Mutating an antibody Fv against a putative quinol monooxygenase

The target is a putative quinol monooxygenase from Mangrovibacterium, possibly a single domain of it.

Target sequence: MINVIATFAVLKEQTDCFLELAEELVNETVKEAGCIEYELIRDQDSRSVFIMVEKWESKEHLDSHSNSDHFRRIIPQISKLVEQEITVRVCNKVF

Starting Fv, numbered sequentially along each chain: VH: EVKLLESGPGLVQPSQTLSLTCTVSGFSLTTYGVSWVRQPPGKGLEWIAAIWTDDEKEYNSALKSRLSINRDTSKSQVFLKMNSLQTEDTAIYFCTRSGFFSGLDYWGPGTMVTVSS VL: DIQMTQSPPSLSASLGDKVTITCQASQDIFRFLAWYQQKPGKAPRQLIRYFGFPSLGTPSRFSGSGSGRDFSFSISNVASEDIASYYCLQGGGPSTFGAGTKLEIK

This is the structural model for those sequences.
Amino acid sequence: MINVIATFAVLKEQTDCFLELAEELVNETVKEAGCIEYELIRDQDSRSVFIMVEKWESKEHLDSHSNSDHFRRIIPQISKLVEQEITVRVCNKVF
Amino acid sequence: EVKLLESGPGLVQPSQTLSLTCTVSGFSLTTYGVSWVRQPPGKGLEWIAAIWTDDEKEYNSALKSRLSINRDTSKSQVFLKMNSLQTEDTAIYFCTRSGFFSGLDYWGPGTMVTVSS
Amino acid sequence: DIQMTQSPPSLSASLGDKVTITCQASQDIFRFLAWYQQKPGKAPRQLIRYFGFPSLGTPSRFSGSGSGRDFSFSISNVASEDIASYYCLQGGGPSTFGAGTKLEIK
């Protein structure tokens, strides 16, 4: 069981473009084997900040995700819409 | 331990079809892709094709009309076919593991293919 | 197709020198670039992945940097075992190698 938090600090003028790409990414990712959770949430106060909350059955499923067509196609496009590097934290559940 | 091993005919005649097999171990084809790279004698590296974890395929555009890449995930094998061979297709052919972030991180030893009459 | 312009095509260096090899992509590839070393008669070895991350076992004297279209690879404190050809690879599909740089020690 792998928990992942990915944070996107999106350029203010690019949030609509980001959301269109992120929606496609979510729609394809939830079809993947081993995808338990894959949800985009938005910071209530910093409206251009978005967080992908993910849960995967295994490290192998997470690796398969990063090597998928939709990931390889969509992530480079999203990377051009953020004001700073996408932060990713791969975590284990504590409690 | 990640390993890749190429196998193929060695000597082939012009106009024939090349068939190469890459047998992998230490990883699943559902987790990482595989690419084929060739190197003519005394020349540089040329990427020619890849097959990814969801069966998506990519080809070098100059060669695409002659290439076919396929896989059998249950046998941990990737297959490359190249039609209409010419002497210019003489090269060492390598298969290599492909990851989006990891690049081409593990390589087979290569197999020499000579196209000659 | 994305073209990769690698320079120089050859280098001659003294032991202990710092050398730099560059690759320029014909379009923006963000950070999807890797560097490979190939010694005569052997398969290539990945030294740097994802623009600047060292691969497992890469000596610290090897480094990569860049983003967008312009990328650099440097060898500090060149040693005799660094005699090899070096290639960049852009990781967008379809991938493309640079033409290579042959390093010799004088």

All structures are computer models, and all effects on binding are predicted from them rather than measured.

The first mutant, VH D54→E, ranks higher than the starting Fv. In CDR-H2, the aspartate lies against target D69 and hydrogen-bonds to its backbone, despite their like charges. Glutamate keeps this arrangement and also reaches target S68, while VH T31 picks up a hydrogen bond to target E60. The acids remain close together, so the gain probably comes from longer reach rather than relief of repulsion. This mutant becomes the parent.

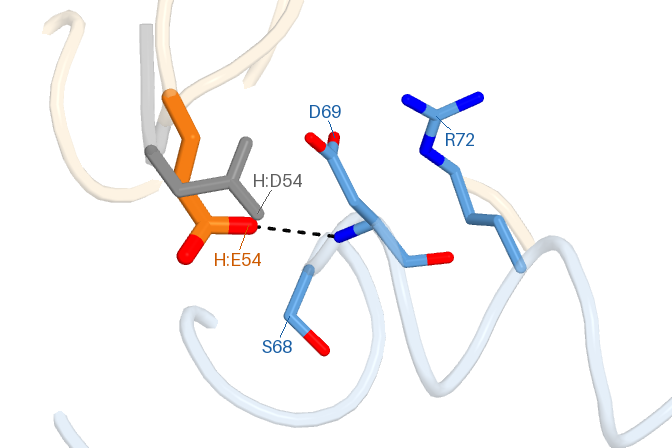
VH D54→E beside target S68, D69 and R72, with the old side chain gray, the new one orange and target residues blue. Each close-up shows one of several predicted models, with close polar atoms joined by dashes; only those that persist from model to model count as bonds in the text.

With VH E56→S, the modelled interface improves. This CDR-H2 glutamate is another acid pressed against target D69. Serine removes the charge and offers a hydroxyl that hydrogen-bonds to D69, plausibly turning a repulsive contact into an attractive one. The parent now carries VH E54 and S56.

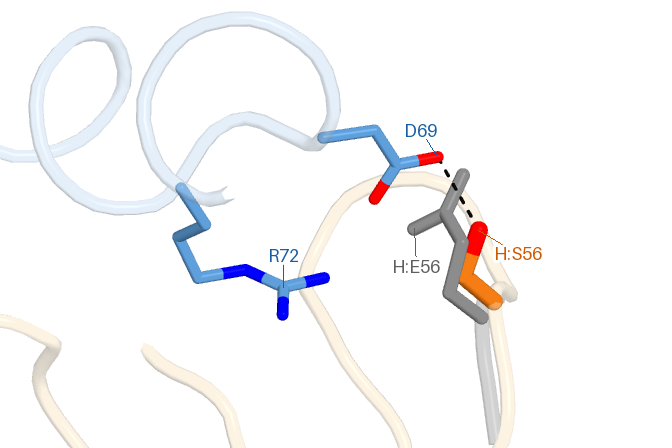
VH E56→S with target D69 and R72.

VH F101→L, in CDR-H3, leaves the ranking about where it was. Leucine rests on target S66 and F71 just as phenylalanine does, suggesting that this patch accepts a hydrophobic side chain without an aromatic ring. Elsewhere, VL F32 loses its contact with target P76. The parent is retained.

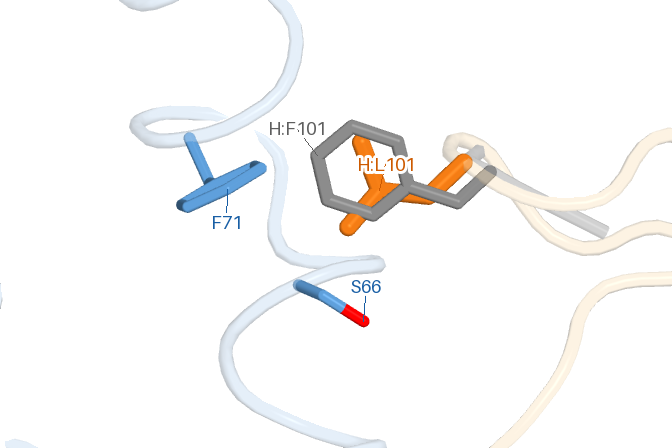
VH F101→L with target S66 and F71.

VH T31→V is computed to be neutral. The CDR-H1 threonine sits against target D63 and makes a backbone hydrogen bond to target N67. Valine, of similar shape but with a methyl in place of the hydroxyl, preserves both and also touches target S64. The added contact brings no clear predicted benefit, and the mutation is set aside.

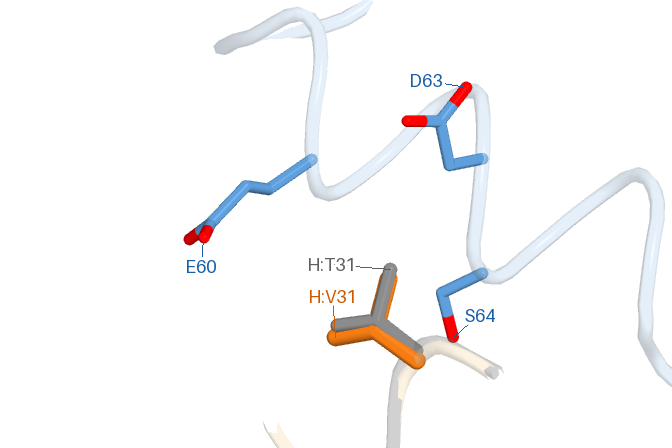
VH T31→V with target E60, D63 and S64.

The combination VH T31→I + VH E58→S + VH S98→G + VH F100→Y comes out far behind in the prediction. The model cannot place this mutant reliably, so its contacts are unknown. In the parent, VH T31 meets target D63 and N67, VH E58 forms a salt bridge with target R72, and VH S98 grazes N67. VH F100 lies against target F71, R72, I75 and P76, with its backbone bonded to N67. Losing the salt bridge or adding a hydroxyl to that ring could be costly, but no single mutation can be blamed. None is kept.

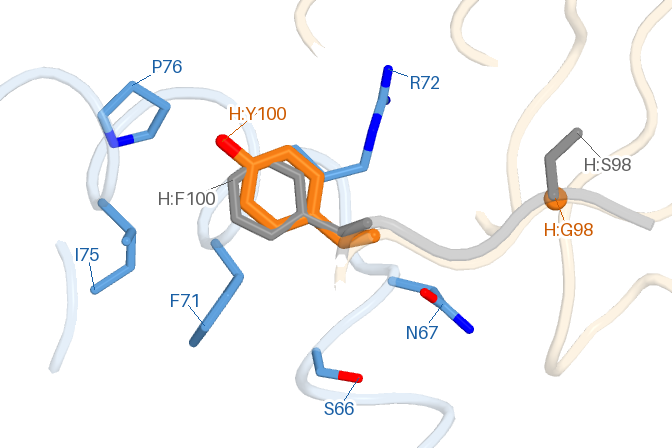
VH F100→Y and VH S98→G with target S66, N67, F71, R72, I75 and P76.

VH T31→S + VH W52→Y + VH F100→Y + VH F101→I is computed to be strongly unfavorable, and no dependable binding geometry emerges. The mutations span all the heavy-chain CDRs, altering side chains that in the parent cover target D63, S66, N67, F71, R72, I75 and P76. Each is chemically conservative, yet together they may change the shape of the binding surface too much. Their separate effects are unresolved, and the parent stands.

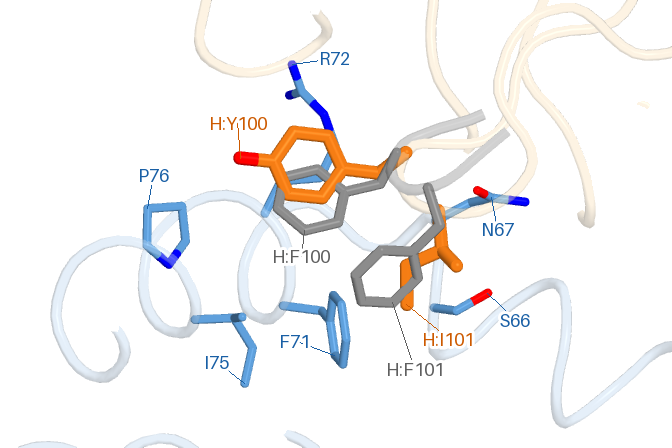
VH F100→Y and VH F101→I with target S66, N67, F71, R72, I75 and P76.

VH W52→D ranks far lower than the parent. The CDR-H2 tryptophan spreads over target N67 and R72, whereas the aspartate mutant has no trustworthy modelled position. An acid might seem a natural partner for arginine, but it gives up the broad indole surface and adds negative charge to a loop already facing target D69. Either effect could explain the drop. The tryptophan stays.

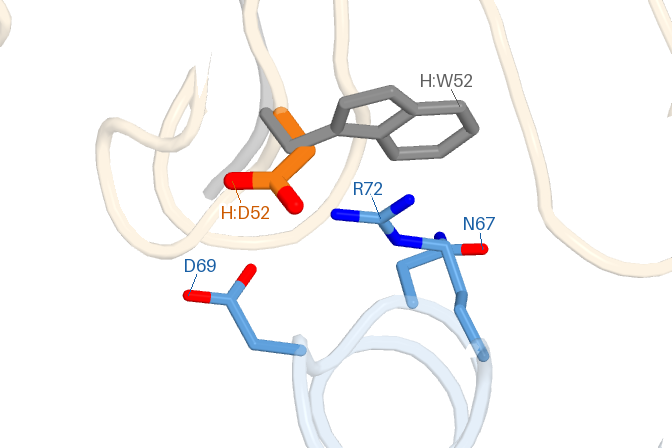
VH W52→D, overlaid on the parent's pose, with target N67, D69 and R72.

VL G92→Y comes out level with the parent. Glycine at this CDR-L3 position has no consistent contact with the target, while tyrosine lays its ring on target P76. VL F30 also gains target K80, but VL F32 comes away from P76, so the light chain may be mostly trading contacts. The parent does not change.

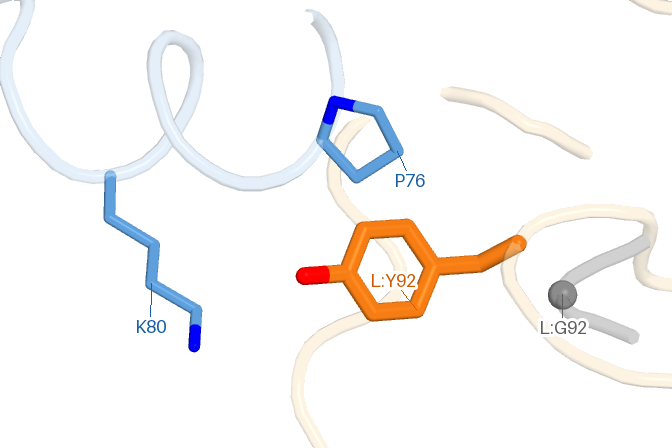
VL G92→Y with target P76 and K80.

For VH G99→S, the prediction is essentially unchanged. Glycine and serine both only brush target N67 from CDR-H3. There seems to be room for a small side chain, but the hydroxyl finds no partner on the target. Glycine is retained.

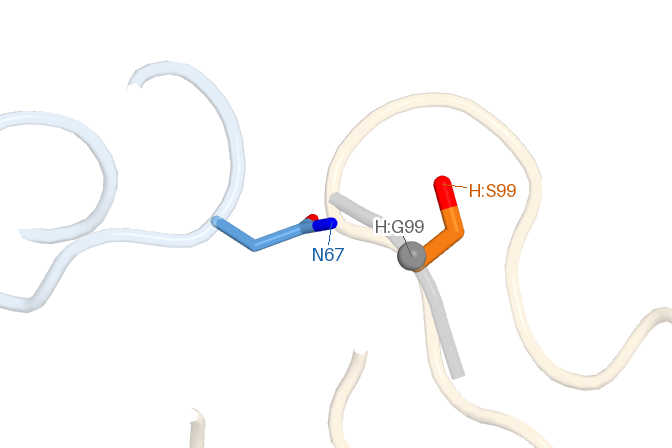
VH G99→S with target N67.

VH T30→S is expected to neither help nor hurt. This CDR-H1 residue hydrogen-bonds to target S64 through its backbone, and serine does the same. A main-chain bond presumably has little use for the threonine methyl group. The mutation is not adopted.

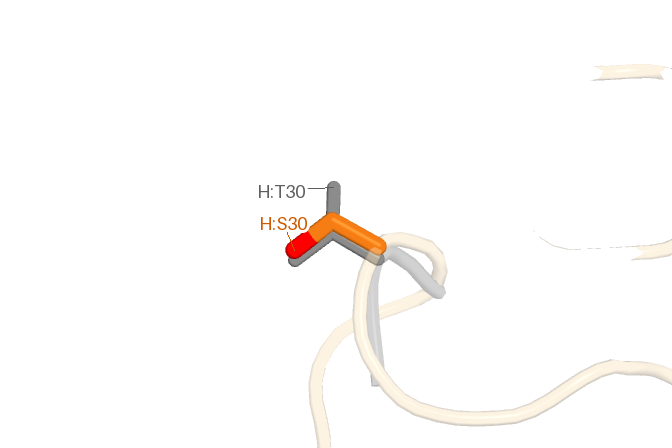
Close-up of VH T30→S.

The mutant VH T53→I + VH S56→E + VL F53→R + VL S95→P ranks about the same as the parent. In CDR-H2, VH I53 exchanges the threonine's hydrogen bond to the target N67 backbone for packing against target S64, N67 and S68. VH E56 gives up the serine's hydrogen bond and again puts an acid beside target D69, though it now forms a salt bridge with target R72.

In CDR-L2, VL F53 skims target E85, and arginine makes no lasting contact despite its complementary charge. VL position 95 has no steady hold on the target as serine or proline, and VL F32 loses target P76. Since serine earlier outranked glutamate at VH 56, another mutation may be offsetting the reversal, but this mutant cannot establish that. The set is not carried forward.

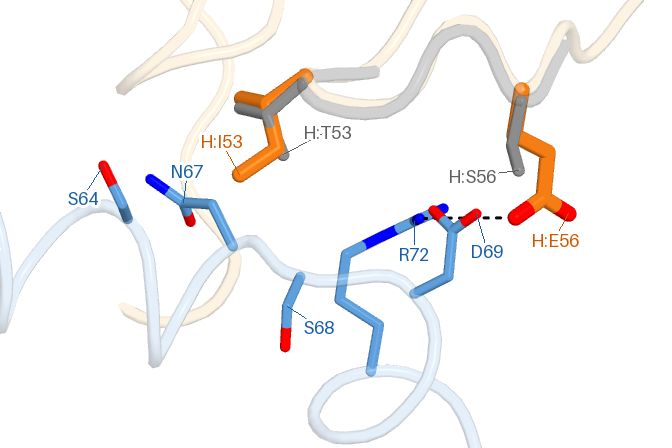
VH T53→I and VH S56→E with target S64, N67, S68, D69 and R72.

With VH T31→S + VH W52→Q + VH F100→Y + VL F30→T, the modelled interface deteriorates. VH S31 keeps the backbone bond to target N67 but swaps packing on target D63 for a hydrogen bond to target S64. VH Q52 still touches target R72 but lacks the tryptophan's contact with N67. VH Y100 reproduces the contacts of phenylalanine. In CDR-L1, VL T30 no longer reaches target S79, and VL F32 slips off target P76.

Reduced aromatic surface at VH 52 and VL 30 is a plausible cause. However, every mutant containing VH F100→Y has ranked lower, and that mutation has not been examined alone. The parent is kept.

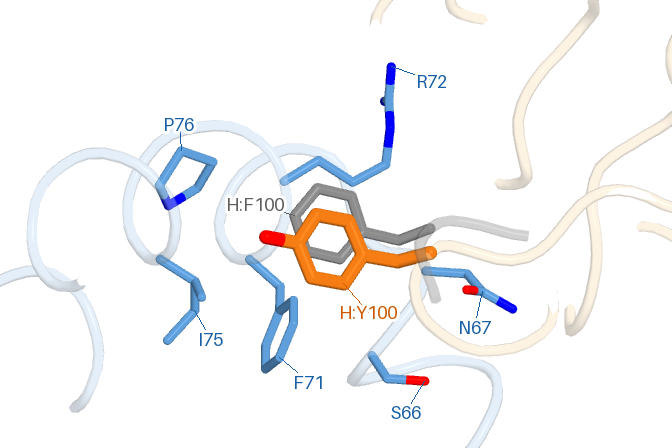
VH F100→Y with target S66, N67, F71, R72, I75 and P76.

VH G99→A makes no appreciable difference to the ranking. Like glycine and serine, alanine has only a glancing contact with target N67. These small residues appear interchangeable here, and the parent keeps its glycine.

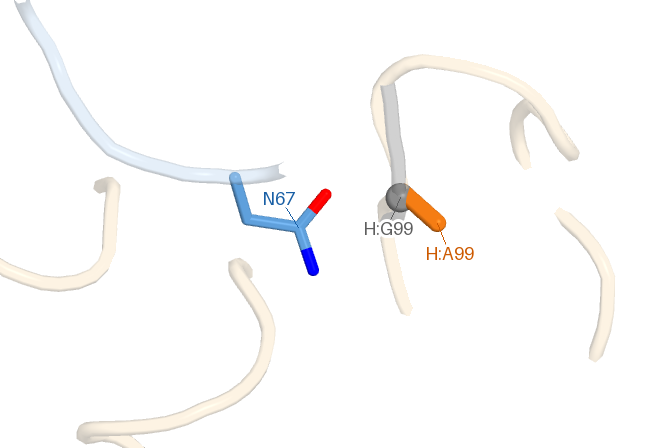
VH G99→A with target N67.

The combination VH T31→V + VH T53→I + VH F101→L + VL G92→Y comes out ahead in the prediction. VH V31 retains the backbone bond to target N67 and extends its packing from target D63 to E60 and S64. VH I53 again replaces a hydrogen bond with contacts along target S64, N67 and S68, and VH L101 takes over the phenylalanine's place on target S66 and F71. VL Y92 lies on target P76, where glycine offered nothing, and this time also hydrogen-bonds to its backbone. VL F30 gains target K80 as VL F32 loses P76.

The valine, leucine and tyrosine were each neutral alone, and the isoleucine appeared only in a neutral combination. Small gains in fit may add up, since even polar target residues present carbon atoms to pack against, but the credit cannot be assigned to one mutation. All four enter the parent.

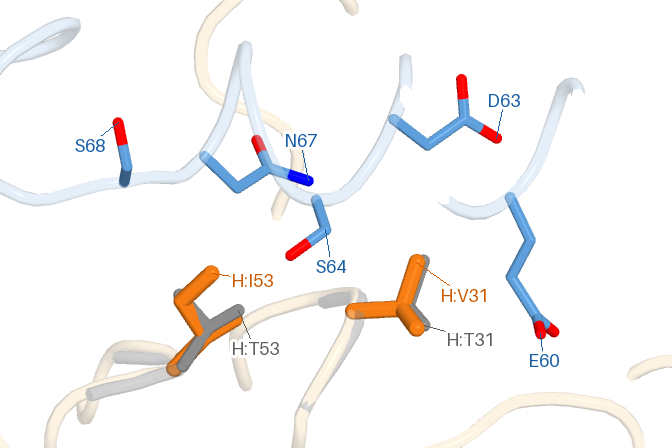
VH T31→V and VH T53→I with target E60, D63, S64, N67 and S68.

Against this new parent, VL Y92→W is computed to be neutral. Tryptophan stays on target P76 and extends to target S79, but the tyrosine's hydrogen bond to the P76 backbone disappears. Wider packing may roughly compensate for the lost bond. Tyrosine remains.

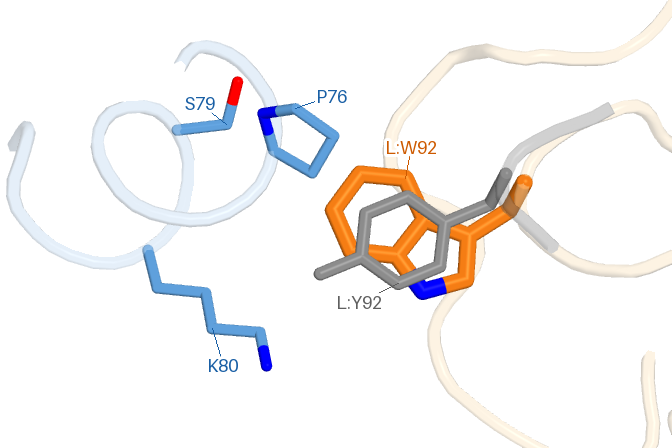
VL Y92→W with target P76, S79 and K80.

VH S98→N is expected to hurt. At this CDR-H3 position, both serine and asparagine make only marginal contact with target N67, and the one visible loss is between VH V31 and target S64. The contacts do not readily explain the result, although a larger side chain might disturb the neighboring loops. The mutation is dropped.

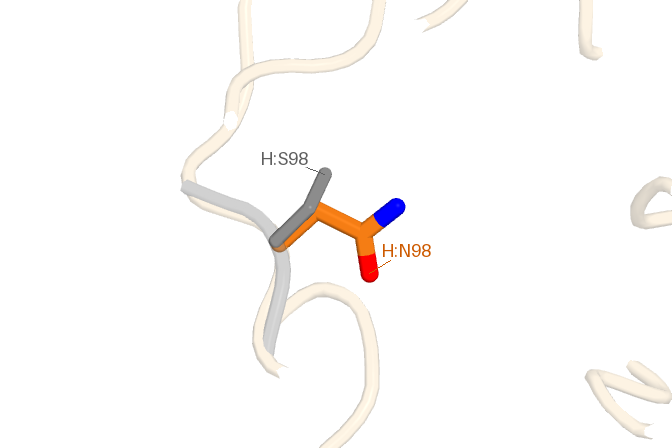
Close-up of VH S98→N.

VL F32→W ranks alongside the parent. The CDR-L1 phenylalanine now only grazes target S79, whereas tryptophan reaches target I75. The new hydrophobic contact brings no clear predicted gain, so phenylalanine is retained.

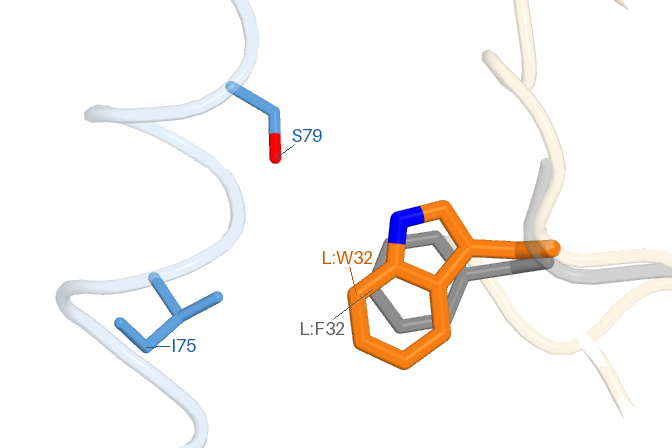
VL F32→W with target I75 and S79.

The best design overall carries VH T31→V + VH T53→I + VH D54→E + VH E56→S + VH F101→L + VL G92→Y. It ranks far higher than the starting Fv, and its interface is predicted with confidence.

Final Fv: VH: EVKLLESGPGLVQPSQTLSLTCTVSGFSLTVYGVSWVRQPPGKGLEWIAAIWIEDSKEYNSALKSRLSINRDTSKSQVFLKMNSLQTEDTAIYFCTRSGFLSGLDYWGPGTMVTVSS VL: DIQMTQSPPSLSASLGDKVTITCQASQDIFRFLAWYQQKPGKAPRQLIRYFGFPSLGTPSRFSGSGSGRDFSFSISNVASEDIASYYCLQGYGPSTFGAGTKLEIK

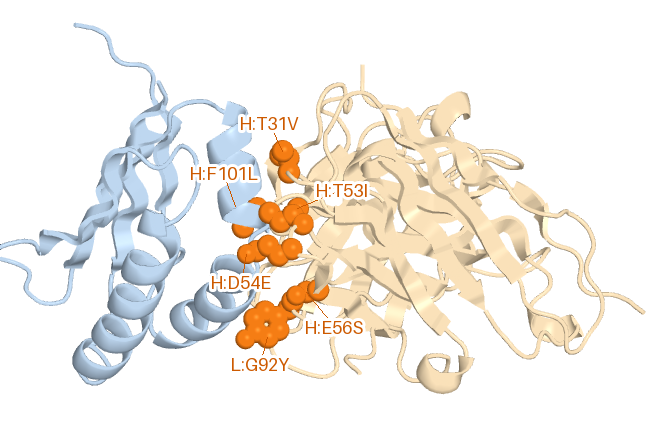
The final complex, with the target pale blue, the Fv pale orange and side chains that differ from the start as orange spheres.

Against this target, the predictions favor a binder that covers the largely helical surface from target E60 to K80, with aromatic side chains at the center. VH W52 lies over target N67 and R72, and VH F100 over target F71, R72, I75 and P76. The case for tryptophan includes a single mutation, while that for phenylalanine rests on contacts and combined mutations. Beside them, VH 101 accepts leucine or phenylalanine. The backbones of VH 31 and VH 100 hydrogen-bond to target N67, that of VH 30 bonds to target S64, and VH Y32 bonds to target D63.

Near target D69, the predictions prefer a small, neutral hydrogen-bond donor at VH 56 and glutamate over aspartate at VH 54. The final model also retains salt bridges from VH E58 to target R72 and from VL R31 to target E85, though neither is tested in isolation. Branched hydrophobic residues at VH 31 and VH 53 are favored as a set with VH L101 and an aromatic residue at VL 92, which covers target P76 while VL F30 covers target S79 and K80.

The predictions argue against aspartate at VH 52, asparagine at VH 98, and replacing several interface aromatics at once. They offer little reward for small substitutions at VH 30 and VH 99, or for enlarging the rings at VL 32 and VL 92 to tryptophan.